The starting design is an 87-residue minibinder that lays several strands and one helix against a largely helical site on a coil-containing protein from Pseudodesulfovibrio.

Target: MNENAKIRELEAQVKRLQKDCAEAYQAFGHLSYYFDDDECKDCEKILDNLAAAANGDPRPHDDLHPWPRGKLTYVPDDEE

Starting binder: MNLEGLDITRTVRRPDGRTVTLLLISSRTEGGEVVLDIYEPFLEIDADGRMMPRPDALAHKVVVRDPEREARRVQRLIARVDRVLPQ

Co-folded model of the target and the binder:
């Protein structure tokens, strides 16, 4: 495999990973709407990192804490 | 933030001529409850490897039960969209 063919293959792999990051951004952003700020304060940092990765930009946040940091609970509004 | 009568549009014209829009529209049910229709741009990677918006689709339809909680959620969503979309 020559160097140009390897470069093309790696570029294709990067584009696939960027698409995965964009799709993860959209899905996680959608689900995270229902979180309260105190329950998932790192969610916005994770979303910023996914958007940057999808765009090929530098990672904006290096200080993410290990997950989980608190309790994440989805509670439907209909049980009140 | 007051959620009644809310009509928020974020329109960005990109250098390639495309337009991206986030819309947030409030209305009331016949029972008087406030309802939010939230349209988020669906994001995809274009041929140049950049994250590009797609036409809006309904992302959330929320009956507001706790106005303060919902206002915080809406403000967080708008701030996030503003960080991602060029202005």
């Amino acid at each position: 495999m020559n160097e140009n063919a390897k470069i093309r293959e790696l570029e294709a792999q990067v584009k696939r990973l960027q698409k995965d990051c964009a799709e993860a951004y959209q899905a996680f952003g959608h689900l995270s709407y229902y979180f309260d700020d105190d329950e998932c304060k790192d969610c916005e940092k994770i979303l910023d990192n996914l958007a940057a990765a999808a765009n090929g930009d530098p990672r904006p946040h290096d200080d993410l804490h290990p997950w989980p940091r608190g309790k994440l609970t989805y509670v439907p509004d209909d049980e009140e | 933030m007051n959620l009644e009568g809310l009509d928020i549009t974020r329109t960005v014209r990109r250098p390639d001529g495309r337009t991206v829009t986030l819309l947030l529209i409030s209305s009331r049910t016949e029972g008087g409850e406030v309802v939010l229709d939230i349209y988020e741009p669906f994001l995809e990677i274009d041929a140049d490897g950049r994250m590009m918006p797609r036409p809006d689709a309904l992302a959330h339809k929320v009956v507001v039960r706790d106005p303060e909680r919902e206002a915080r959620r809406v403000q967080r969503l708008i701030a996030r969209v503003d960080r991602v979309l060029p202005q």

On the strand side, the binder's Leu43, Ile45 and Met51 cover a patch that includes target Ala22, Tyr25 and Ala54. Binder Ile38, His60 and Leu77 gather around target Tyr33, while the helix offers Arg73, Arg76, Arg80 and Arg83 to the target's acidic side chains. All structures and binding effects here, however plausible, are computed rather than measured. Every mutation is made in the binder, on the running best.

## Position 60

If leucine is put in place of His60, the binder is predicted to bind far worse. The histidine rests against target His30, Tyr33 and Tyr34 and hydrogen-bonds to Tyr34. Leucine cannot make that bond, which may be why the mutant has no reliable placement.

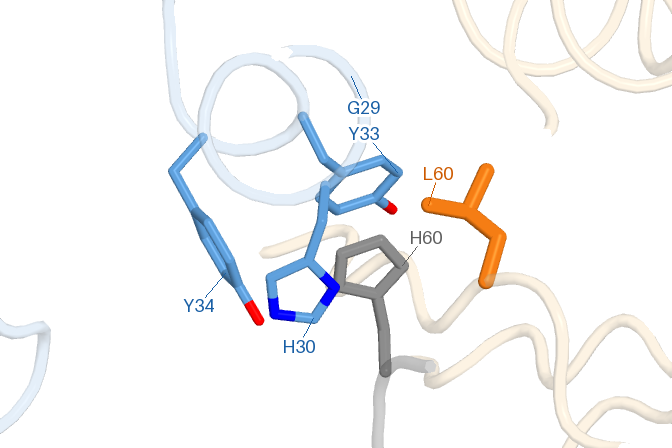
Leucine in place of His60, overlaid on the earlier pose, with the old side chain gray, the new orange, and target His30, Tyr33 and Tyr34 blue. Each close-up shows one of several predicted models, with close polar atoms joined by dashes; the text counts only contacts that most of the models share.

## Position 38

The binder with phenylalanine in place of Ile38 is predicted to underperform the running best badly. Isoleucine touches target Tyr33, and the mutant finds no convincing pose. A rigid ring probably crowds an already well-surrounded tyrosine.

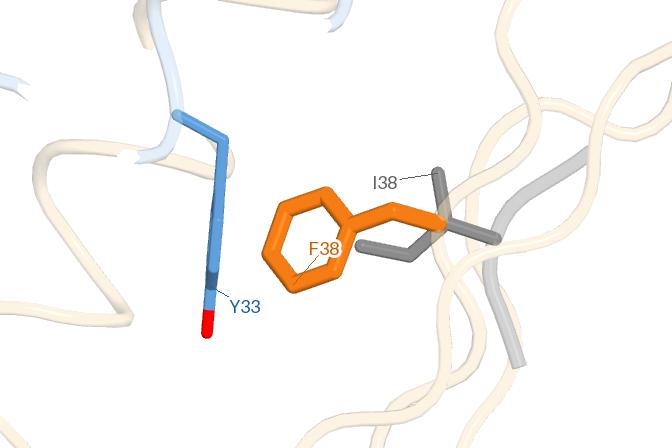
Phenylalanine in place of Ile38, beside target Tyr33.

## Positions 60 and 73

Let's talk about phenylalanine in place of His60 and lysine in place of Arg73. They hurt predicted binding severely, leaving the pose uncertain. Arg73 lies against target Tyr33 and Tyr34, hydrogen-bonds to the Tyr34 backbone and pairs with Asp36. Lysine keeps the charge without the flat guanidinium, and phenylalanine keeps a ring without histidine's hydrogen bond. Either could be responsible.

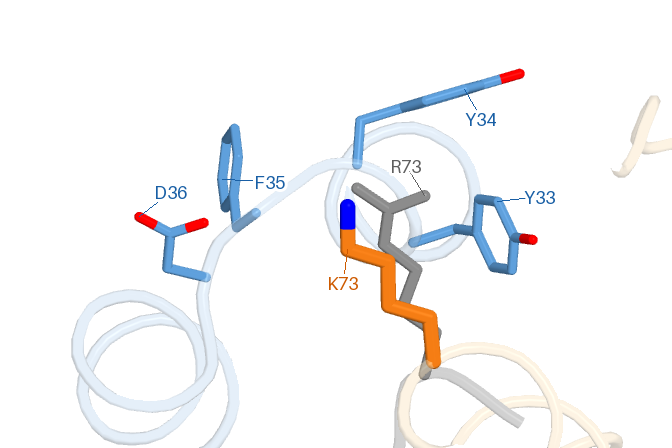
Lysine in place of Arg73, near target Tyr33, Tyr34 and Asp36.

## Positions 56 and 84

With serine in place of Asp56 and isoleucine in place of Val84, the binder is expected to bind about equally well. Position 56 makes no lasting contact either way, and isoleucine meets target Tyr25 as valine does, suggesting room for an extra carbon. Neither mutation is kept.

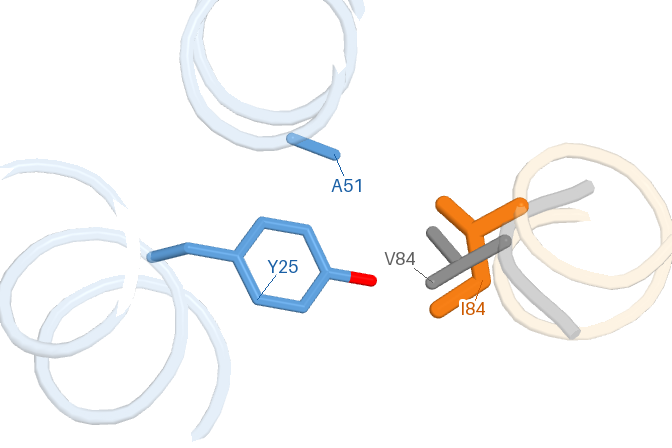
Isoleucine in place of Val84, near target Tyr25 and Ala51.

## Positions 49 and 73

The mutant with threonine in place of Gly49 and isoleucine in place of Arg73 falls far below the running best in predicted binding. It cannot be placed with confidence. Isoleucine cannot reproduce arginine's salt bridge to target Asp36, but threonine may also intrude where glycine just grazes target Gln18 and Ala54.

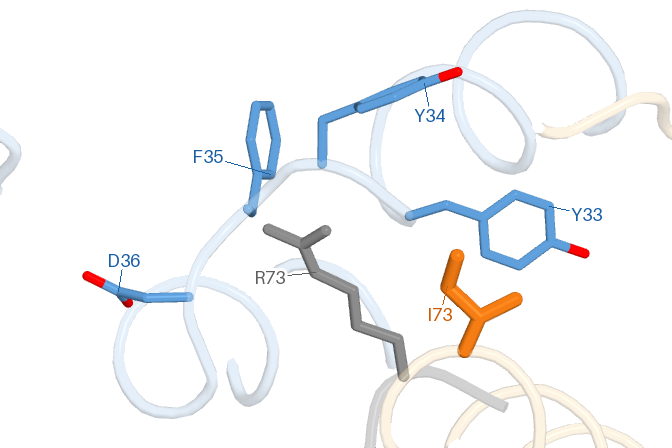
Isoleucine in place of Arg73, near target Tyr33, Tyr34 and Asp36.

## Position 78

Consider tyrosine in place of Ile78. It greatly weakens predicted binding. Ile78 has no persistent target contact and the mutant has no dependable pose, so contacts offer no explanation. Perhaps the bulky ring disturbs how the binder's helix sits in its own fold.

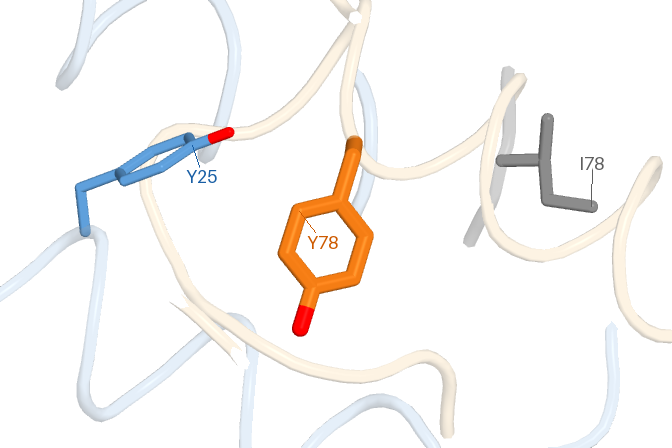
Tyrosine in place of Ile78, overlaid on the earlier pose, with target Tyr25.

## Position 43

If phenylalanine goes in place of Leu43, the binder is predicted to bind better. Both residues lean on target Tyr25 and make a backbone hydrogen bond to Gln26. With the partners unchanged, the ring may simply fit the tyrosine better in this setting. This mutant becomes the running best.

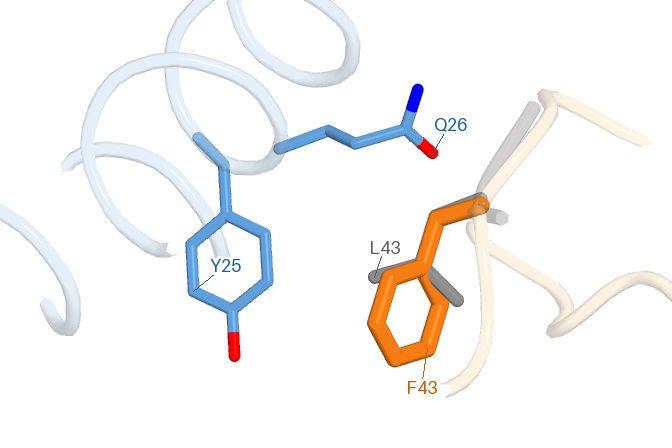
Phenylalanine in place of Leu43, beside target Tyr25 and Gln26.

## Position 80

The binder with asparagine in place of Arg80 is computed to trail the running best by a wide margin. Arginine stretches across target Tyr25 and Leu47, hydrogen-bonds to Ser32 and the Gly29 backbone, and forms a salt bridge with Glu44. Short, neutral asparagine presumably cannot span these partners, and no trustworthy pose emerges.

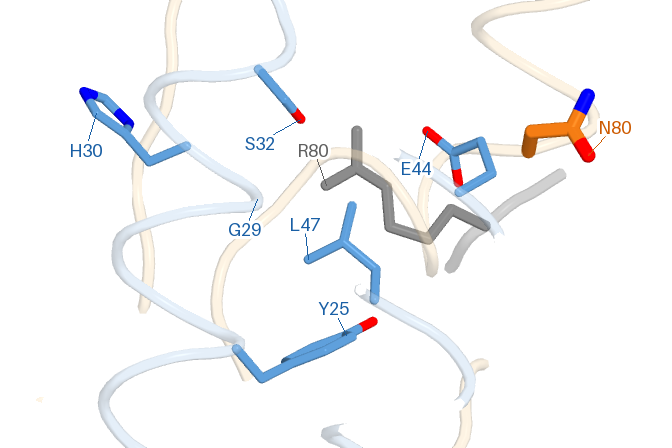
Asparagine in place of Arg80, overlaid on the earlier pose, with target Tyr25, Gly29, Ser32 and Glu44.

## Positions 7 and 43

Take asparagine in place of Asp7 with leucine in place of Phe43. The pair hurts predicted binding. Position 7 stays off the interface, and leucine retains the contacts with target Tyr25 and Gln26. Undoing the phenylalanine gain is the likely cause, though asparagine may contribute.

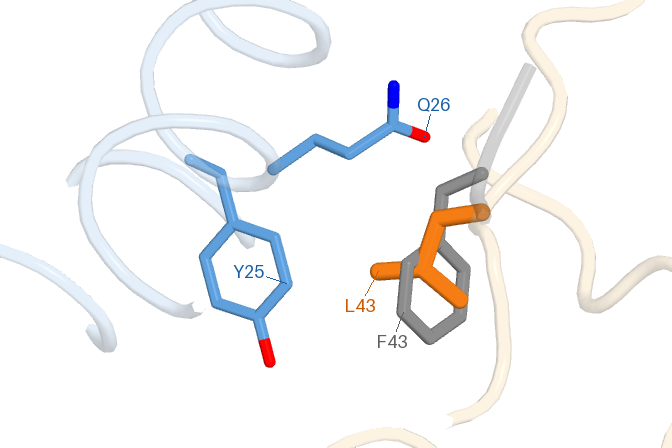
Leucine in place of Phe43, beside target Tyr25 and Gln26.

## Positions 61 and 85

Given serine in place of Lys61 and phenylalanine in place of Leu85, the binder is expected to bind better. Neither position engages the target steadily, before or after, so the effect looks indirect and cannot be assigned to either. Binder Val62 gains contact with target Tyr34, and binder Val84 with target Ala51, although the hydrogen bonds from Phe43 to target Gln26 and from Arg80 to target Ser32 disappear. Both mutations join the running best.

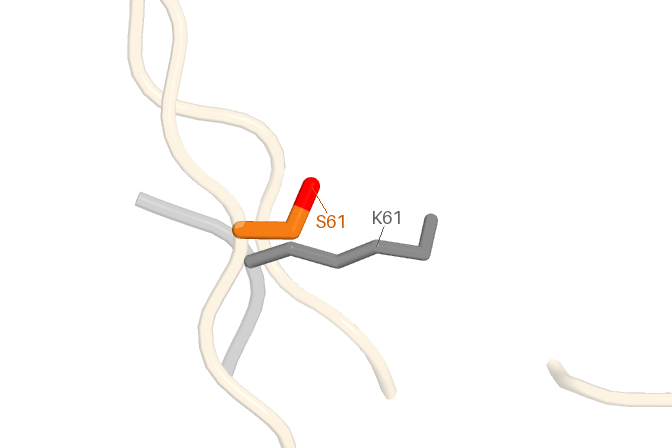
Serine in place of Lys61, with no target residue near enough to draw.

## Positions 52 and 59

The mutant with valine in place of both Met52 and Ala59 is predicted to fall far short of the running best. Position 52 remains out of steady contact. Val59 now touches target His30, but binder Leu77 leaves target Tyr33 and binder Arg50 stops resting on target Asn55. The branched side chains may shift the strands at the expense of existing packing.

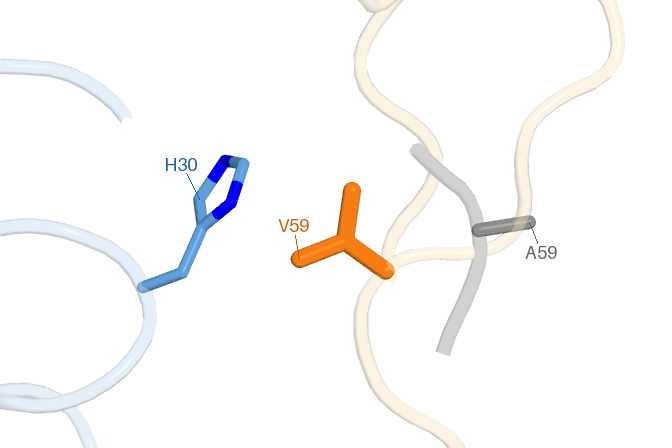
Valine in place of Ala59, beside target His30.

## Positions 41 and 58

Let's look at glutamate in place of Pro41 and threonine in place of Leu58. They probably hurt predicted binding. Position 41 only brushes target Gln26 either way, while the smaller, polar threonine gives up leucine's contact with target His30. That loss could matter, as could losing proline's backbone rigidity.

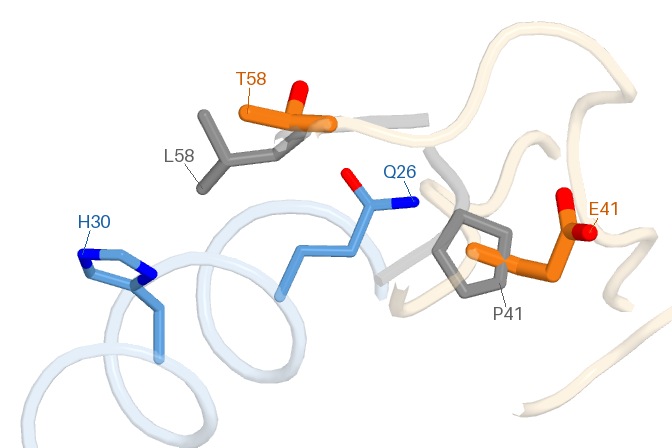
Threonine in place of Leu58 and glutamate in place of Pro41, with target Gln26 and His30.

## Positions 22 and 42

If we put phenylalanine in place of Leu22 and lysine in place of Phe42, modelled binding is far worse. Phe42 lies against target Gln26, which lysine scarcely reaches, and binder His60 loses its packing against target Tyr34. Position 22 holds no target contact in either form, but added bulk there might strain the fold.

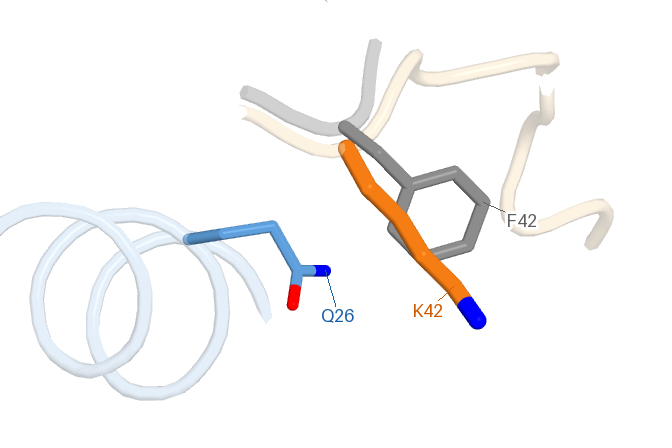
Lysine in place of Phe42, near target Gln26.

## Position 45

The binder with tryptophan in place of Ile45 is predicted to underperform the running best. Both side chains meet target Gln18 and Lys19, but tryptophan trades Ala54 for Ala22. Binder Arg50 loses its salt bridge to target Asp57, and binder Met51 its backbone hydrogen bond to target Asn55. The large indole seems to displace the neighbouring strand.

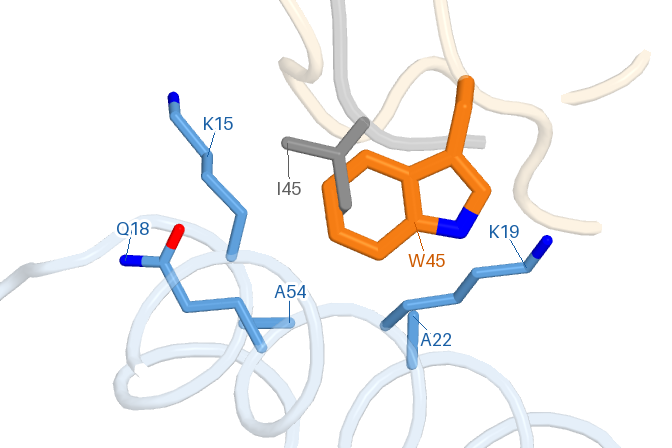
Tryptophan in place of Ile45, among target Gln18, Lys19, Ala22 and Ala54.

## Positions 20 and 42

Now for alanine in place of Val20 with lysine in place of Phe42. They sharply reduce predicted binding. Position 20 makes no steady target contact, and lysine again only skims target Gln26. Two poor mutants sharing this lysine cast suspicion on it, though neither isolates it.

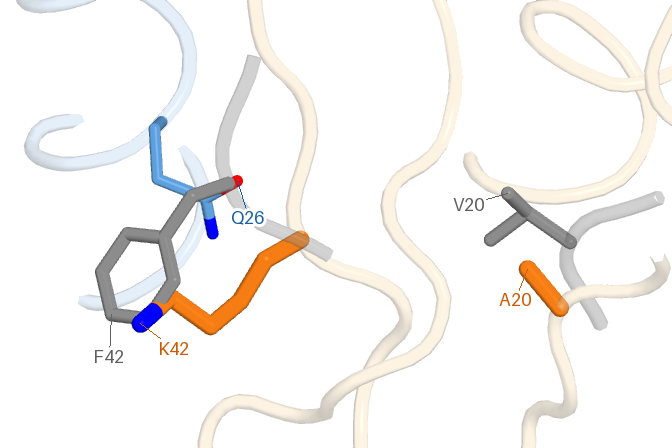
Lysine in place of Phe42 and alanine in place of Val20, with target Gln26.

## Positions 51 and 73

With isoleucine in place of Met51 and leucine in place of Arg73, the binder is expected to bind far worse. Isoleucine keeps target Ala51 and Ala54 but loses methionine's reach to Ala22 and Tyr25, along with the backbone bond to Asn55. Leucine holds only target Tyr33, giving up arginine's hydrogen bonds and the Asp36 salt bridge. Both losses plausibly contribute.

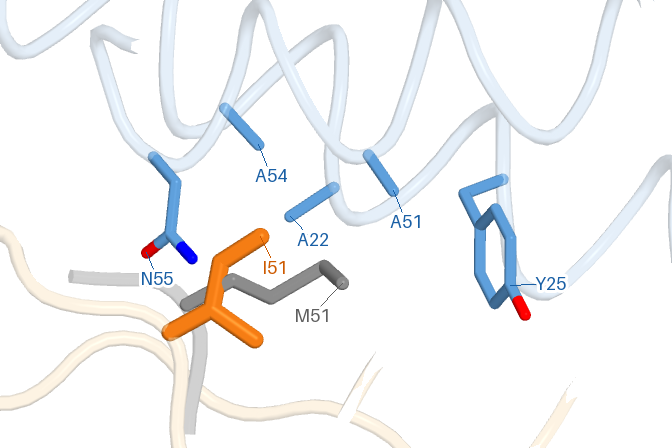
Isoleucine in place of Met51, among target Ala22, Tyr25, Ala51, Ala54 and Asn55.

## Positions 43 and 48

The binder with leucine in place of Phe43 and asparagine in place of Asp48 is predicted to outbind the running best. Leucine touches target Tyr25 and Gln26 as phenylalanine does, and binder Pro41 gains a backbone hydrogen bond to Gln26 while binder Phe42 loses its packing there. Position 48 has no stable target contact before or after. Since leucine fares worse in the earlier comparisons, removing a negative charge facing an acidic target may be what helps, but the background has changed too. Both mutations are kept.

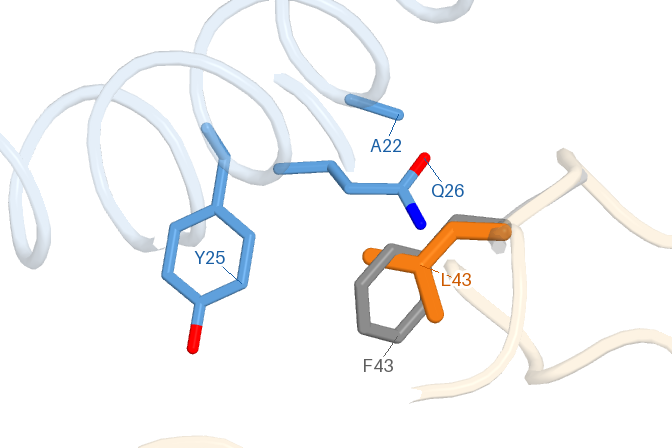
Leucine in place of Phe43, near target Ala22, Tyr25 and Gln26.

## The overall best

This last mutant is the overall best: MNLEGLDITRTVRRPDGRTVTLLLISSRTEGGEVVLDIYEPFLEIDANGRMMPRPDALAHSVVVRDPEREARRVQRLIARVDRVFPQ

It differs from the start by Asn48, Ser61 and Phe85, has a confidently modelled interface, and is predicted to bind far better. None of the three touches the target steadily.

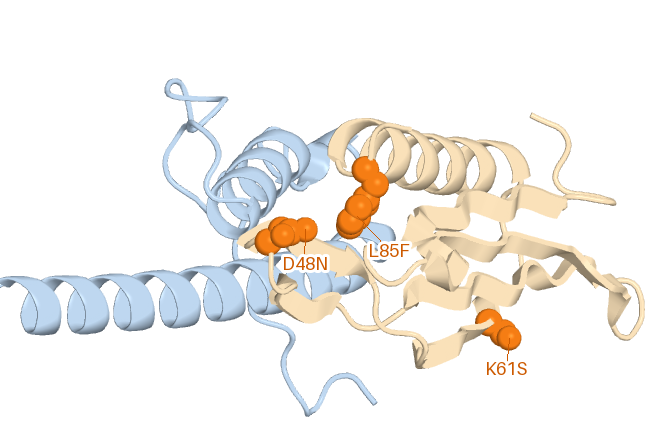
The final complex, target pale blue and binder pale orange, with side chains changed from the start as orange spheres.

## What this target wants

The predictions favor arginines along the binder's helix, at 73, 76, 80 and 83, facing target Asp36, Asp37, Glu44 and Asp48. Arginine supplies reach, charge and hydrogen bonds together, and the evidence is cleanest at 80. Around target Tyr33 and Tyr34, they favor a compact hydrophobic residue at binder position 38 and a hydrogen-bonding histidine at 60.

For the patch around target Tyr25 and Ala54, they favor leucine or phenylalanine at 43, isoleucine at 45, a long, flexible methionine at 51, and valine or isoleucine at 84. They argue against large rings at 38, 45 and 78, against shortening Arg80, and probably against replacing Arg73 or putting lysine at 42. The predicted gains that last come from preserving the contacting side chains and adjusting positions around them.